Biochemist: The site on this Bacteroidota cytidine deaminase mixes greasy side chains with amides, hydroxyls and charges. How can a binder cover the greasy parts while replacing the water that the polar groups give up?

The target sequence is: MKNLKLEIEYRFCQLDELDGQEQELVQKAISATANSYANYSHFHVGAALLFDNGKMMIGANQENAAFPSSLCAERSAIFAAQSQCPEQAITAIAIAAKNNKGLLEDPITPCGACRQVMLEVEDRYKHPVRVFLYGTRGIYCFDSVKDLMPFSFVDANMR

The starting 83-residue minibinder is: GWSKVQNLLLNVVVLILETAGQRNKEAQKLVKQLQELTRGKKPNPEKIRKVIEKVEKFLKERGKEDELEDYKKQIEELLEAMA

Modelled complex:
Amino acid sequence: MKNLKLEIEYRFCQLDELDGQEQELVQKAISATANSYANYSHFHVGAALLFDNGKMMIGANQENAAFPSSLCAERSAIFAAQSQCPEQAITAIAIAAKNNKGLLEDPITPCGACRQVMLEVEDRYKHPVRVFLYGTRGIYCFDSVKDLMPFSFVDANMR
Amino acid sequence: GWSKVQNLLLNVVVLILETAGQRNKEAQKLVKQLQELTRGKKPNPEKIRKVIEKVEKFLKERGKEDELEDYKKQIEELLEAMA
């Protein structure tokens, strides 16, 4: 029997410790929470994507009375980006959330389905996607979606 | 400290956008001013107070001034503590 370790490095930052582009990305995710439709949960999530050309695109969660028809902020942004700008690699994503009390104190983390969609973006464009998870206590910063899914599933795993 | 003020200003950004939407020109100007304040070094507290006064007027015209009250109070307490 072998006991093995996998180390995952990430940063926990305050907003003013991010560079200007990173701060702008996080602020767009925060602003995007205002575009959320969350009639059922009242949990509003915003996401912002950074492209390799420096442009940004937002998404926000859209709930549905038929719960499986709901779409998270991350996928709403990614699917729109891939439909509208398929040639532009996505290089970073920021995610923020609010409830009835305001912006969340602890960073929100994407669900497993959203992590898998985000991971597919890295595989499609052959580029890591940096991840910024905002909370008012601080921001988790990851260099790649693989750090959220250390034993991942992509095309190479089927070969 | 300054990071707490920054996060309160970002809560105010969300309040403005929820009140008037992403395409309101006056709201966008206020949001940009608040966002610029949060990206910079700790500014002169009077700059923050002036922007919050504009936000208060904007929200009052829309019947939402009361939703700003707690944020305004917390911002002022933090600015005085940092003086």

Structural biologist: Its first helix lies across the target's Ile30, Lys98 and Leu103, and its second meets the target's Gln27. Every structure and binding effect here is a presumably sensible computed guess, not a measurement.

Biochemist: What happens with asparagine 7 to valine, asparagine 11 to glutamine, leucine 17 to valine and glutamate 18 to tyrosine?

Structural biologist: This candidate ranks far worse than the start, with no reliable placement. Originally, Asn7 hydrogen-bonds to the target's Tyr134 and Thr136 backbone, Asn11 to its Leu103 backbone, and Glu18 pairs with its Lys98. The mutations plausibly disrupt these polar anchors.

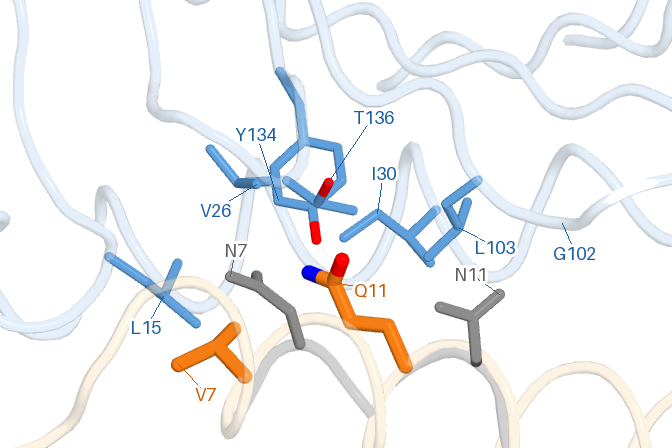
Asparagine 7 to valine and asparagine 11 to glutamine, overlaid on the earlier pose near target Leu103, Tyr134 and Thr136, with old side chains gray, new orange and target blue. In every panel, a dashed line is a polar contact in that particular model; only those that persist from model to model count as bonds in the text.

Biochemist: And leucine 10 to valine, leucine 17 to alanine, glutamate 18 to arginine and glutamine 22 to aspartate?

Structural biologist: They are expected to hurt badly, and the pose is uncertain. Shortening the leucines may uncover the target's Ile30 and Ser31, while arginine could repel its Lys98.

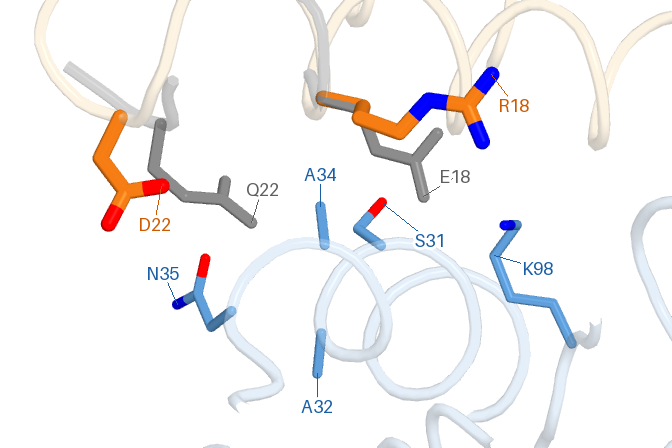
Glutamate 18 to arginine and glutamine 22 to aspartate, overlaid on the earlier pose near target Asn35 and Lys98.

Biochemist: Valine 14 to alanine, leucine 17 to valine, glutamate 18 to aspartate and tyrosine 71 to phenylalanine?

Structural biologist: That comes out behind in the prediction. Asp18 keeps the salt bridge to the target's Lys98, but Ala14 touches the target's Leu103 instead of Ile30 and Lys98. Charge alone apparently cannot compensate for smaller side chains.

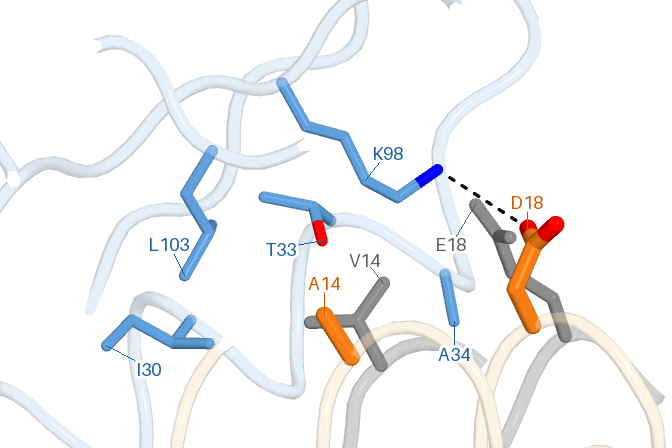
Valine 14 to alanine and glutamate 18 to aspartate, near target Ile30, Lys98 and Leu103.

Biochemist: What about leucine 10 to lysine with tyrosine 71 to phenylalanine?

Structural biologist: The pair is predicted to bind much more weakly. Leu10 rests against the target's Gln27 and Ile30, whereas lysine only grazes the area, and Asn7 loses its bond to the target's Tyr134. With position 71 peripheral, charge in a greasy patch is the likelier cause.

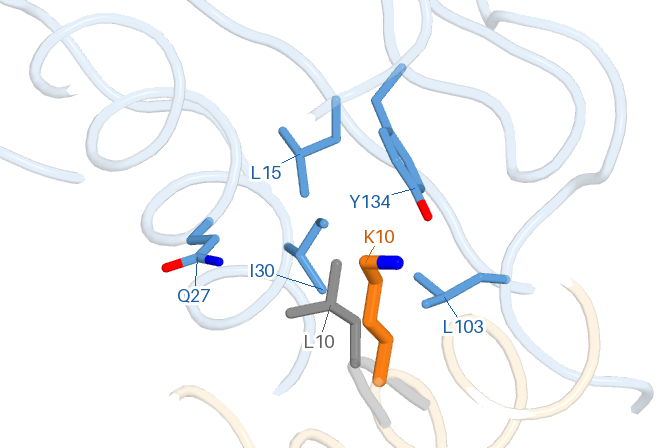
Leucine 10 to lysine, near target Leu15, Ile30 and Tyr134.

Biochemist: Valine 14 to tryptophan and glutamine 22 to asparagine?

Structural biologist: These rank far worse, with no dependable pose. Tryptophan may overfill Val14's space between the target's Ile30 and Lys98, and asparagine may fall short of Gln22's partners, the target's Ser31 and Asn35.

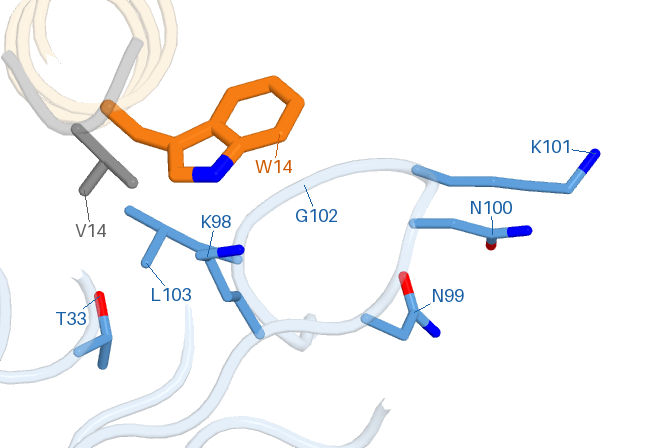
Valine 14 to tryptophan, near target Lys98 and Leu103.

Biochemist: Valine 13 to methionine and leucine 17 to arginine?

Structural biologist: This candidate is predicted to bind more tightly and becomes the running best. Val13 only brushes the target's Ser31, but methionine lies against both that residue and Ile30. Arg17 replaces leucine's simple contact with hydrogen bonds to the target's Ser31 and Asn35, and leans on Ala34, although the binder's Gln22 loses some contacts. Longer reach and hydrogen-bond donors seem to suit this polar edge.

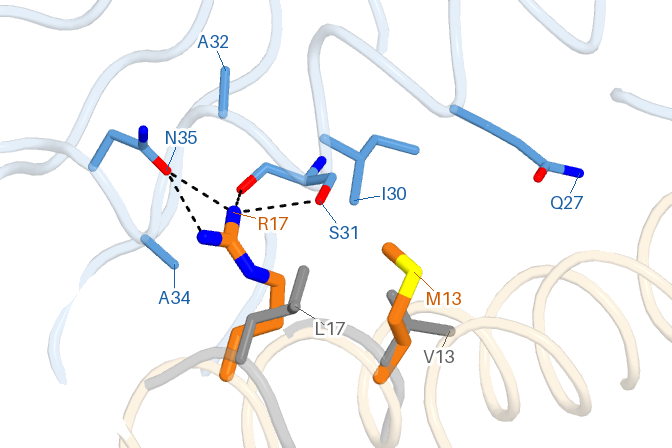
Valine 13 to methionine and leucine 17 to arginine, near target Ile30, Ser31 and Asn35.

Biochemist: From there, leucine 10 to proline and arginine 17 to glutamine?

Structural biologist: They come out far behind in the prediction, without a trustworthy pose. Proline lacks the backbone NH that a helix uses, and glutamine may not span Arg17's hydrogen bonds.

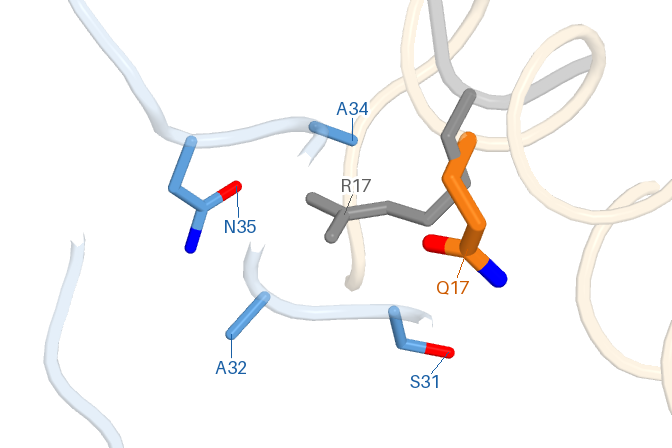
Arginine 17 to glutamine, near target Ser31 and Asn35.

Biochemist: Valine 14 to phenylalanine, arginine 17 to asparagine, glutamate 18 to glutamine and arginine 39 to lysine?

Structural biologist: The set is expected to hurt greatly, leaving the placement unresolved. It adds bulk at 14, shortens 17 and removes the charge facing the target's Lys98, and any of these could matter.

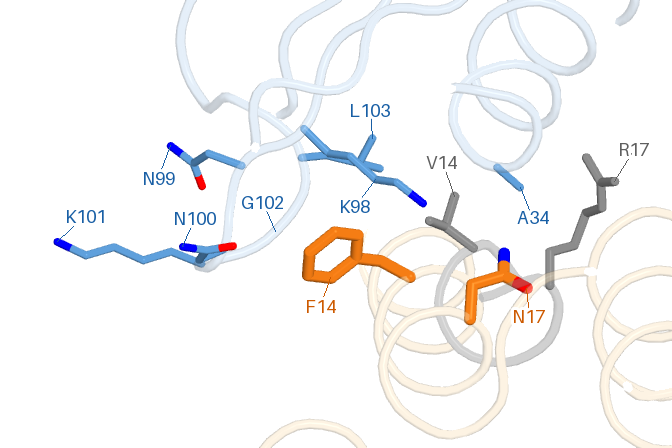
Valine 14 to phenylalanine and arginine 17 to asparagine, near target Ala34, Lys98 and Leu103.

Biochemist: How about leucine 10 to isoleucine, asparagine 11 to aspartate, arginine 17 to methionine and glutamate 18 to arginine?

Structural biologist: This ranks far worse, and no clear pose emerges. Aspartate cannot donate a side-chain hydrogen bond to the target's Leu103 backbone, methionine lacks arginine's donors, and position 18 reverses charge.

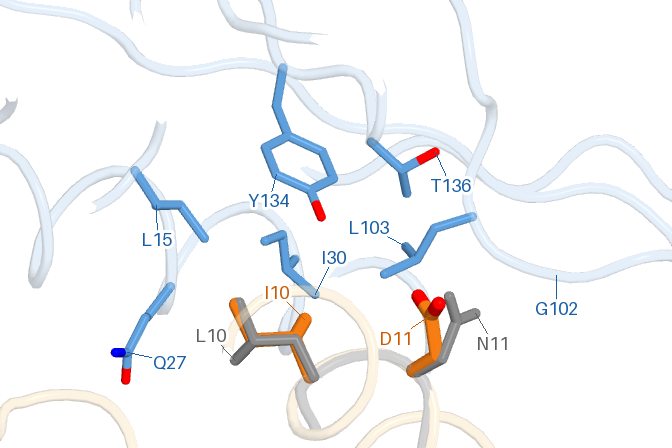
Leucine 10 to isoleucine and asparagine 11 to aspartate, overlaid on the earlier pose near target Ile30 and Leu103.

Biochemist: Valine 14 to methionine with tyrosine 71 to leucine?

Structural biologist: Binding is predicted to be much weaker, with the pose in doubt. Even a flexible side chain may be too long for Val14's space, though losing Tyr71 could also unsettle the binder's fold.

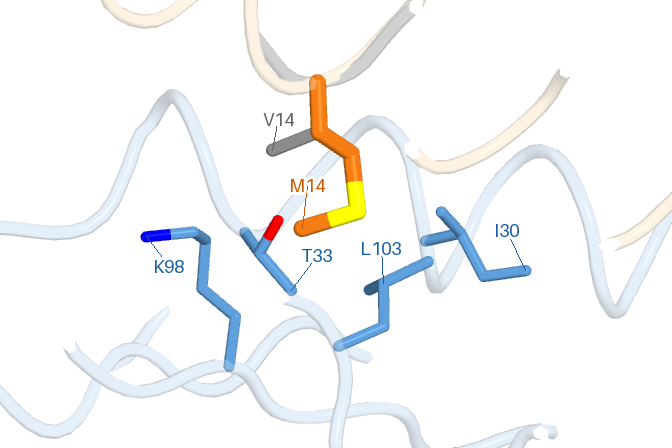
Valine 14 to methionine, overlaid on the earlier pose near target Ile30 and Lys98.

Biochemist: Valine 14 to asparagine and glutamate 18 to proline?

Structural biologist: That candidate ranks far worse and has no reliable placement. It would set an amide against the target's greasy Ile30, remove the salt bridge to its Lys98 and probably distort the binder's helix.

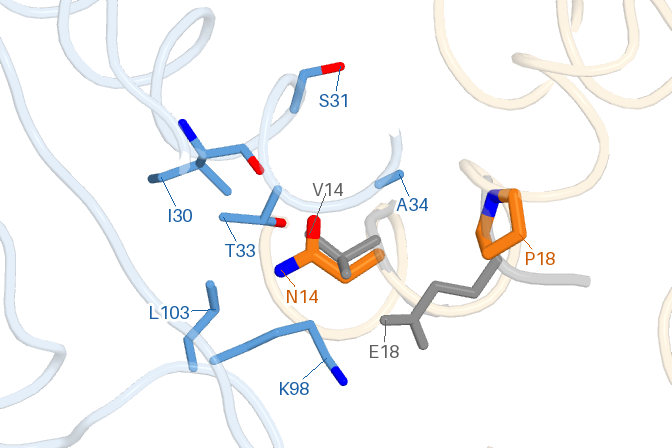
Valine 14 to asparagine and glutamate 18 to proline, overlaid on the earlier pose near target Ile30 and Lys98.

Biochemist: Arginine 17 to proline and arginine 39 to serine?

Structural biologist: These are expected to hurt. Pro17 makes no lasting contact, and Glu18 lets go of the target's Lys98. Ser39 hydrogen-bonds to the target's Gln27 and Ser3 finds its Asp16, apparently without covering the loss.

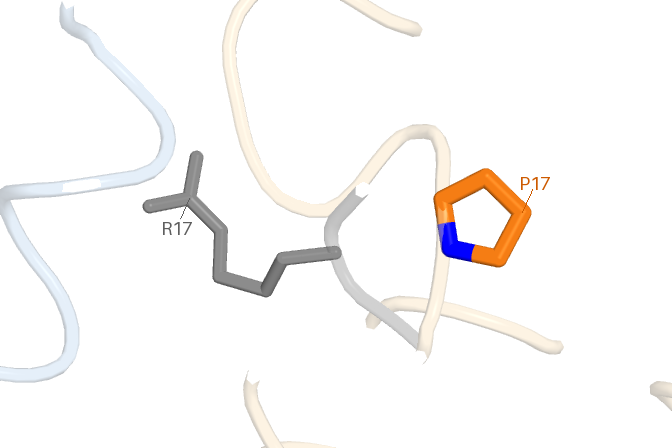
Arginine 17 to proline, with the old binder overlaid on the new pose and no target residue close enough to draw.

Biochemist: Glutamine 6 to arginine, glutamine 35 to asparagine, proline 43 to alanine and lysine 73 to arginine?

Structural biologist: This comes out ahead in the prediction, and all four carry into the running best. Arg6 keeps glutamine's contact with the target's Leu15 and adds a salt bridge to its Asp16. The binder's Asn35 settles against the target's Gln27, which Gln35 only skims, and hydrogen-bonds to it through the backbone. Positions 43 and 73 stay off the interface. The new charge pair may contribute, but no mutation is isolated.

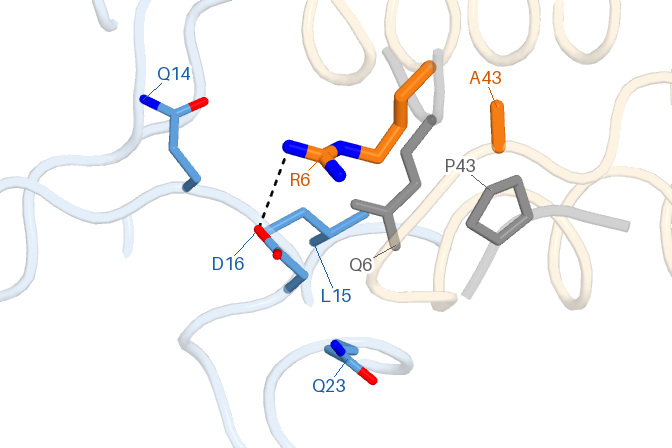
Glutamine 6 to arginine and proline 43 to alanine, with target Leu15 and Asp16.

Biochemist: Then arginine 6 to glutamine, glutamate 18 to glutamine, glycine 40 to arginine and lysine 41 to histidine?

Structural biologist: They are predicted to bind far more weakly. Gln6 and Gln18 still touch the target's Leu15 and Lys98, but their salt bridges vanish, as does Lys41's hydrogen bond to the target's Asp16 backbone. Similar shape without charge seems insufficient.

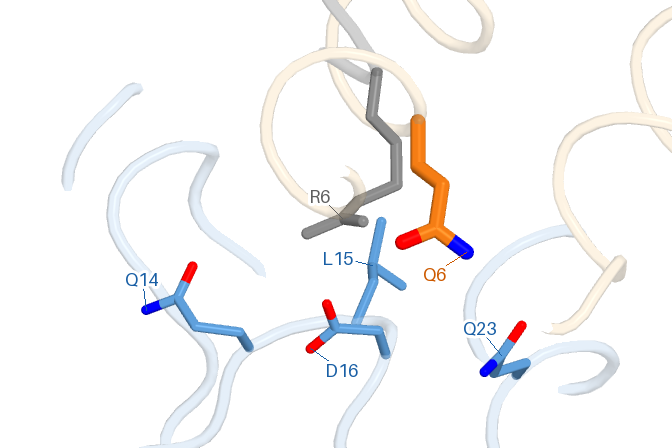
Arginine 6 to glutamine, near target Leu15 and Asp16.

Biochemist: Serine 3 to valine, methionine 13 to phenylalanine, arginine 17 to serine and arginine 39 to asparagine?

Structural biologist: The candidate ranks far worse, its pose uncertain. Serine probably cannot replace Arg17's reach, nor asparagine Arg39's contacts with the target's Gln23 and Gln27.

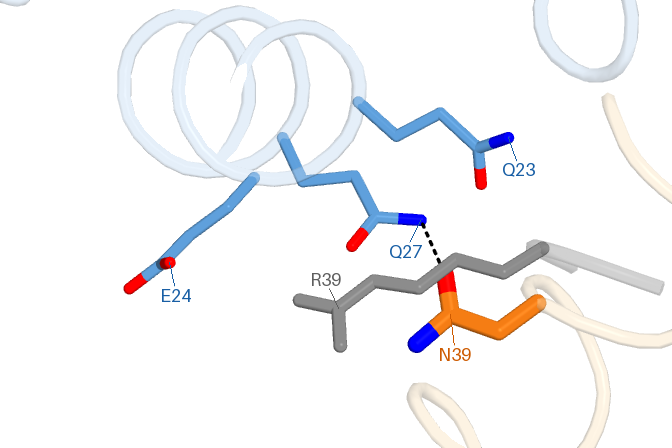
Arginine 39 to asparagine, near target Gln23 and Gln27.

Biochemist: Glutamate 18 to proline with arginine 39 to methionine?

Structural biologist: Both together are expected to hurt severely, with no convincing pose. Proline forfeits the pairing with the target's Lys98, and methionine is a poor hydrogen-bond partner for its Gln27.

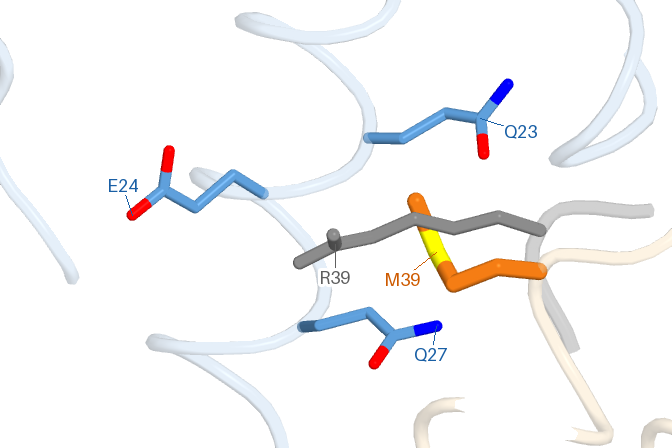
Arginine 39 to methionine, near target Gln23 and Gln27.

Biochemist: Serine 3 to asparagine and glycine 40 to lysine?

Structural biologist: This ranks better and becomes the running best. Ser3 hardly reaches the target's Gln14, whereas Asn3 lies against it and hydrogen-bonds, amide to amide. Lys40, like glycine, only grazes the target's Asp16, so its contacts explain little, though neighboring Arg39 and Lys41 gain contacts with the target's Gln23 and Asp16 respectively.

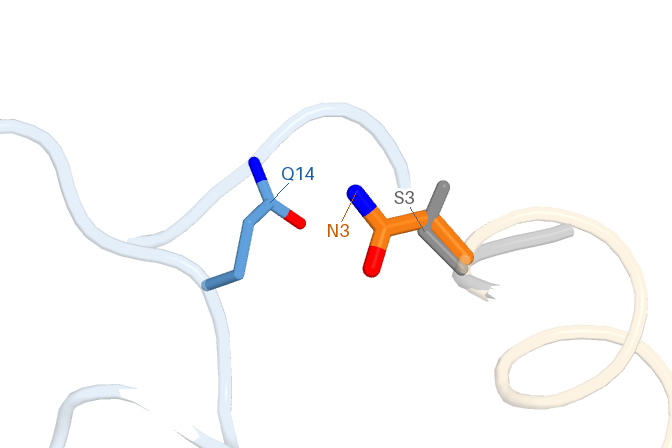
Serine 3 to asparagine, near target Gln14.

Biochemist: Which design leads overall?

Structural biologist: That one, which ranks far better than the start and has a confidently predicted interface. It carries Asn3, Arg6, Met13, Arg17, Asn35, Lys40, Ala43 and Arg73.

Its sequence is: GWNKVRNLLLNVMVLIRETAGQRNKEAQKLVKQLNELTRKKKANPEKIRKVIEKVEKFLKERGKEDELEDYKRQIEELLEAMA

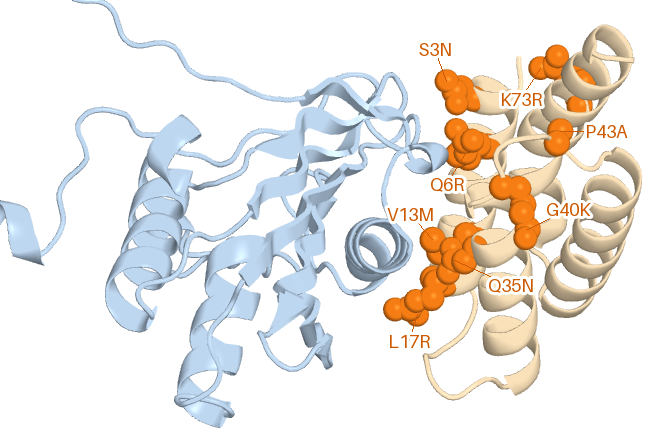
The final complex, target pale blue and binder pale orange, with side chains that differ from the start as orange spheres.

Biochemist: So what does this target want from a binder?

Structural biologist: The predictions favor a nonpolar center, with Leu10, Met13 and compact Val14 around the target's Ile30. Around that they favor matched polar partners: Asn3 for the target's Gln14, Asn7 for its Tyr134 and Thr136, Asn11 for its Leu103 backbone, and long Arg17 for its Ser31 and Asn35. Opposite charges pair Arg6 with the target's Asp16 and Glu18 with its Lys98, while Lys41 holds the Asp16 backbone. The binder's Asn35, Thr38 and Arg39 gather on the target's Gln27.

Since mutations always come in groups, single-position lessons remain inferences. Still, the predictions argue against charge at 10, resizing Val14, shortening Arg17, removing or reversing the charge at 18, and proline within the first helix.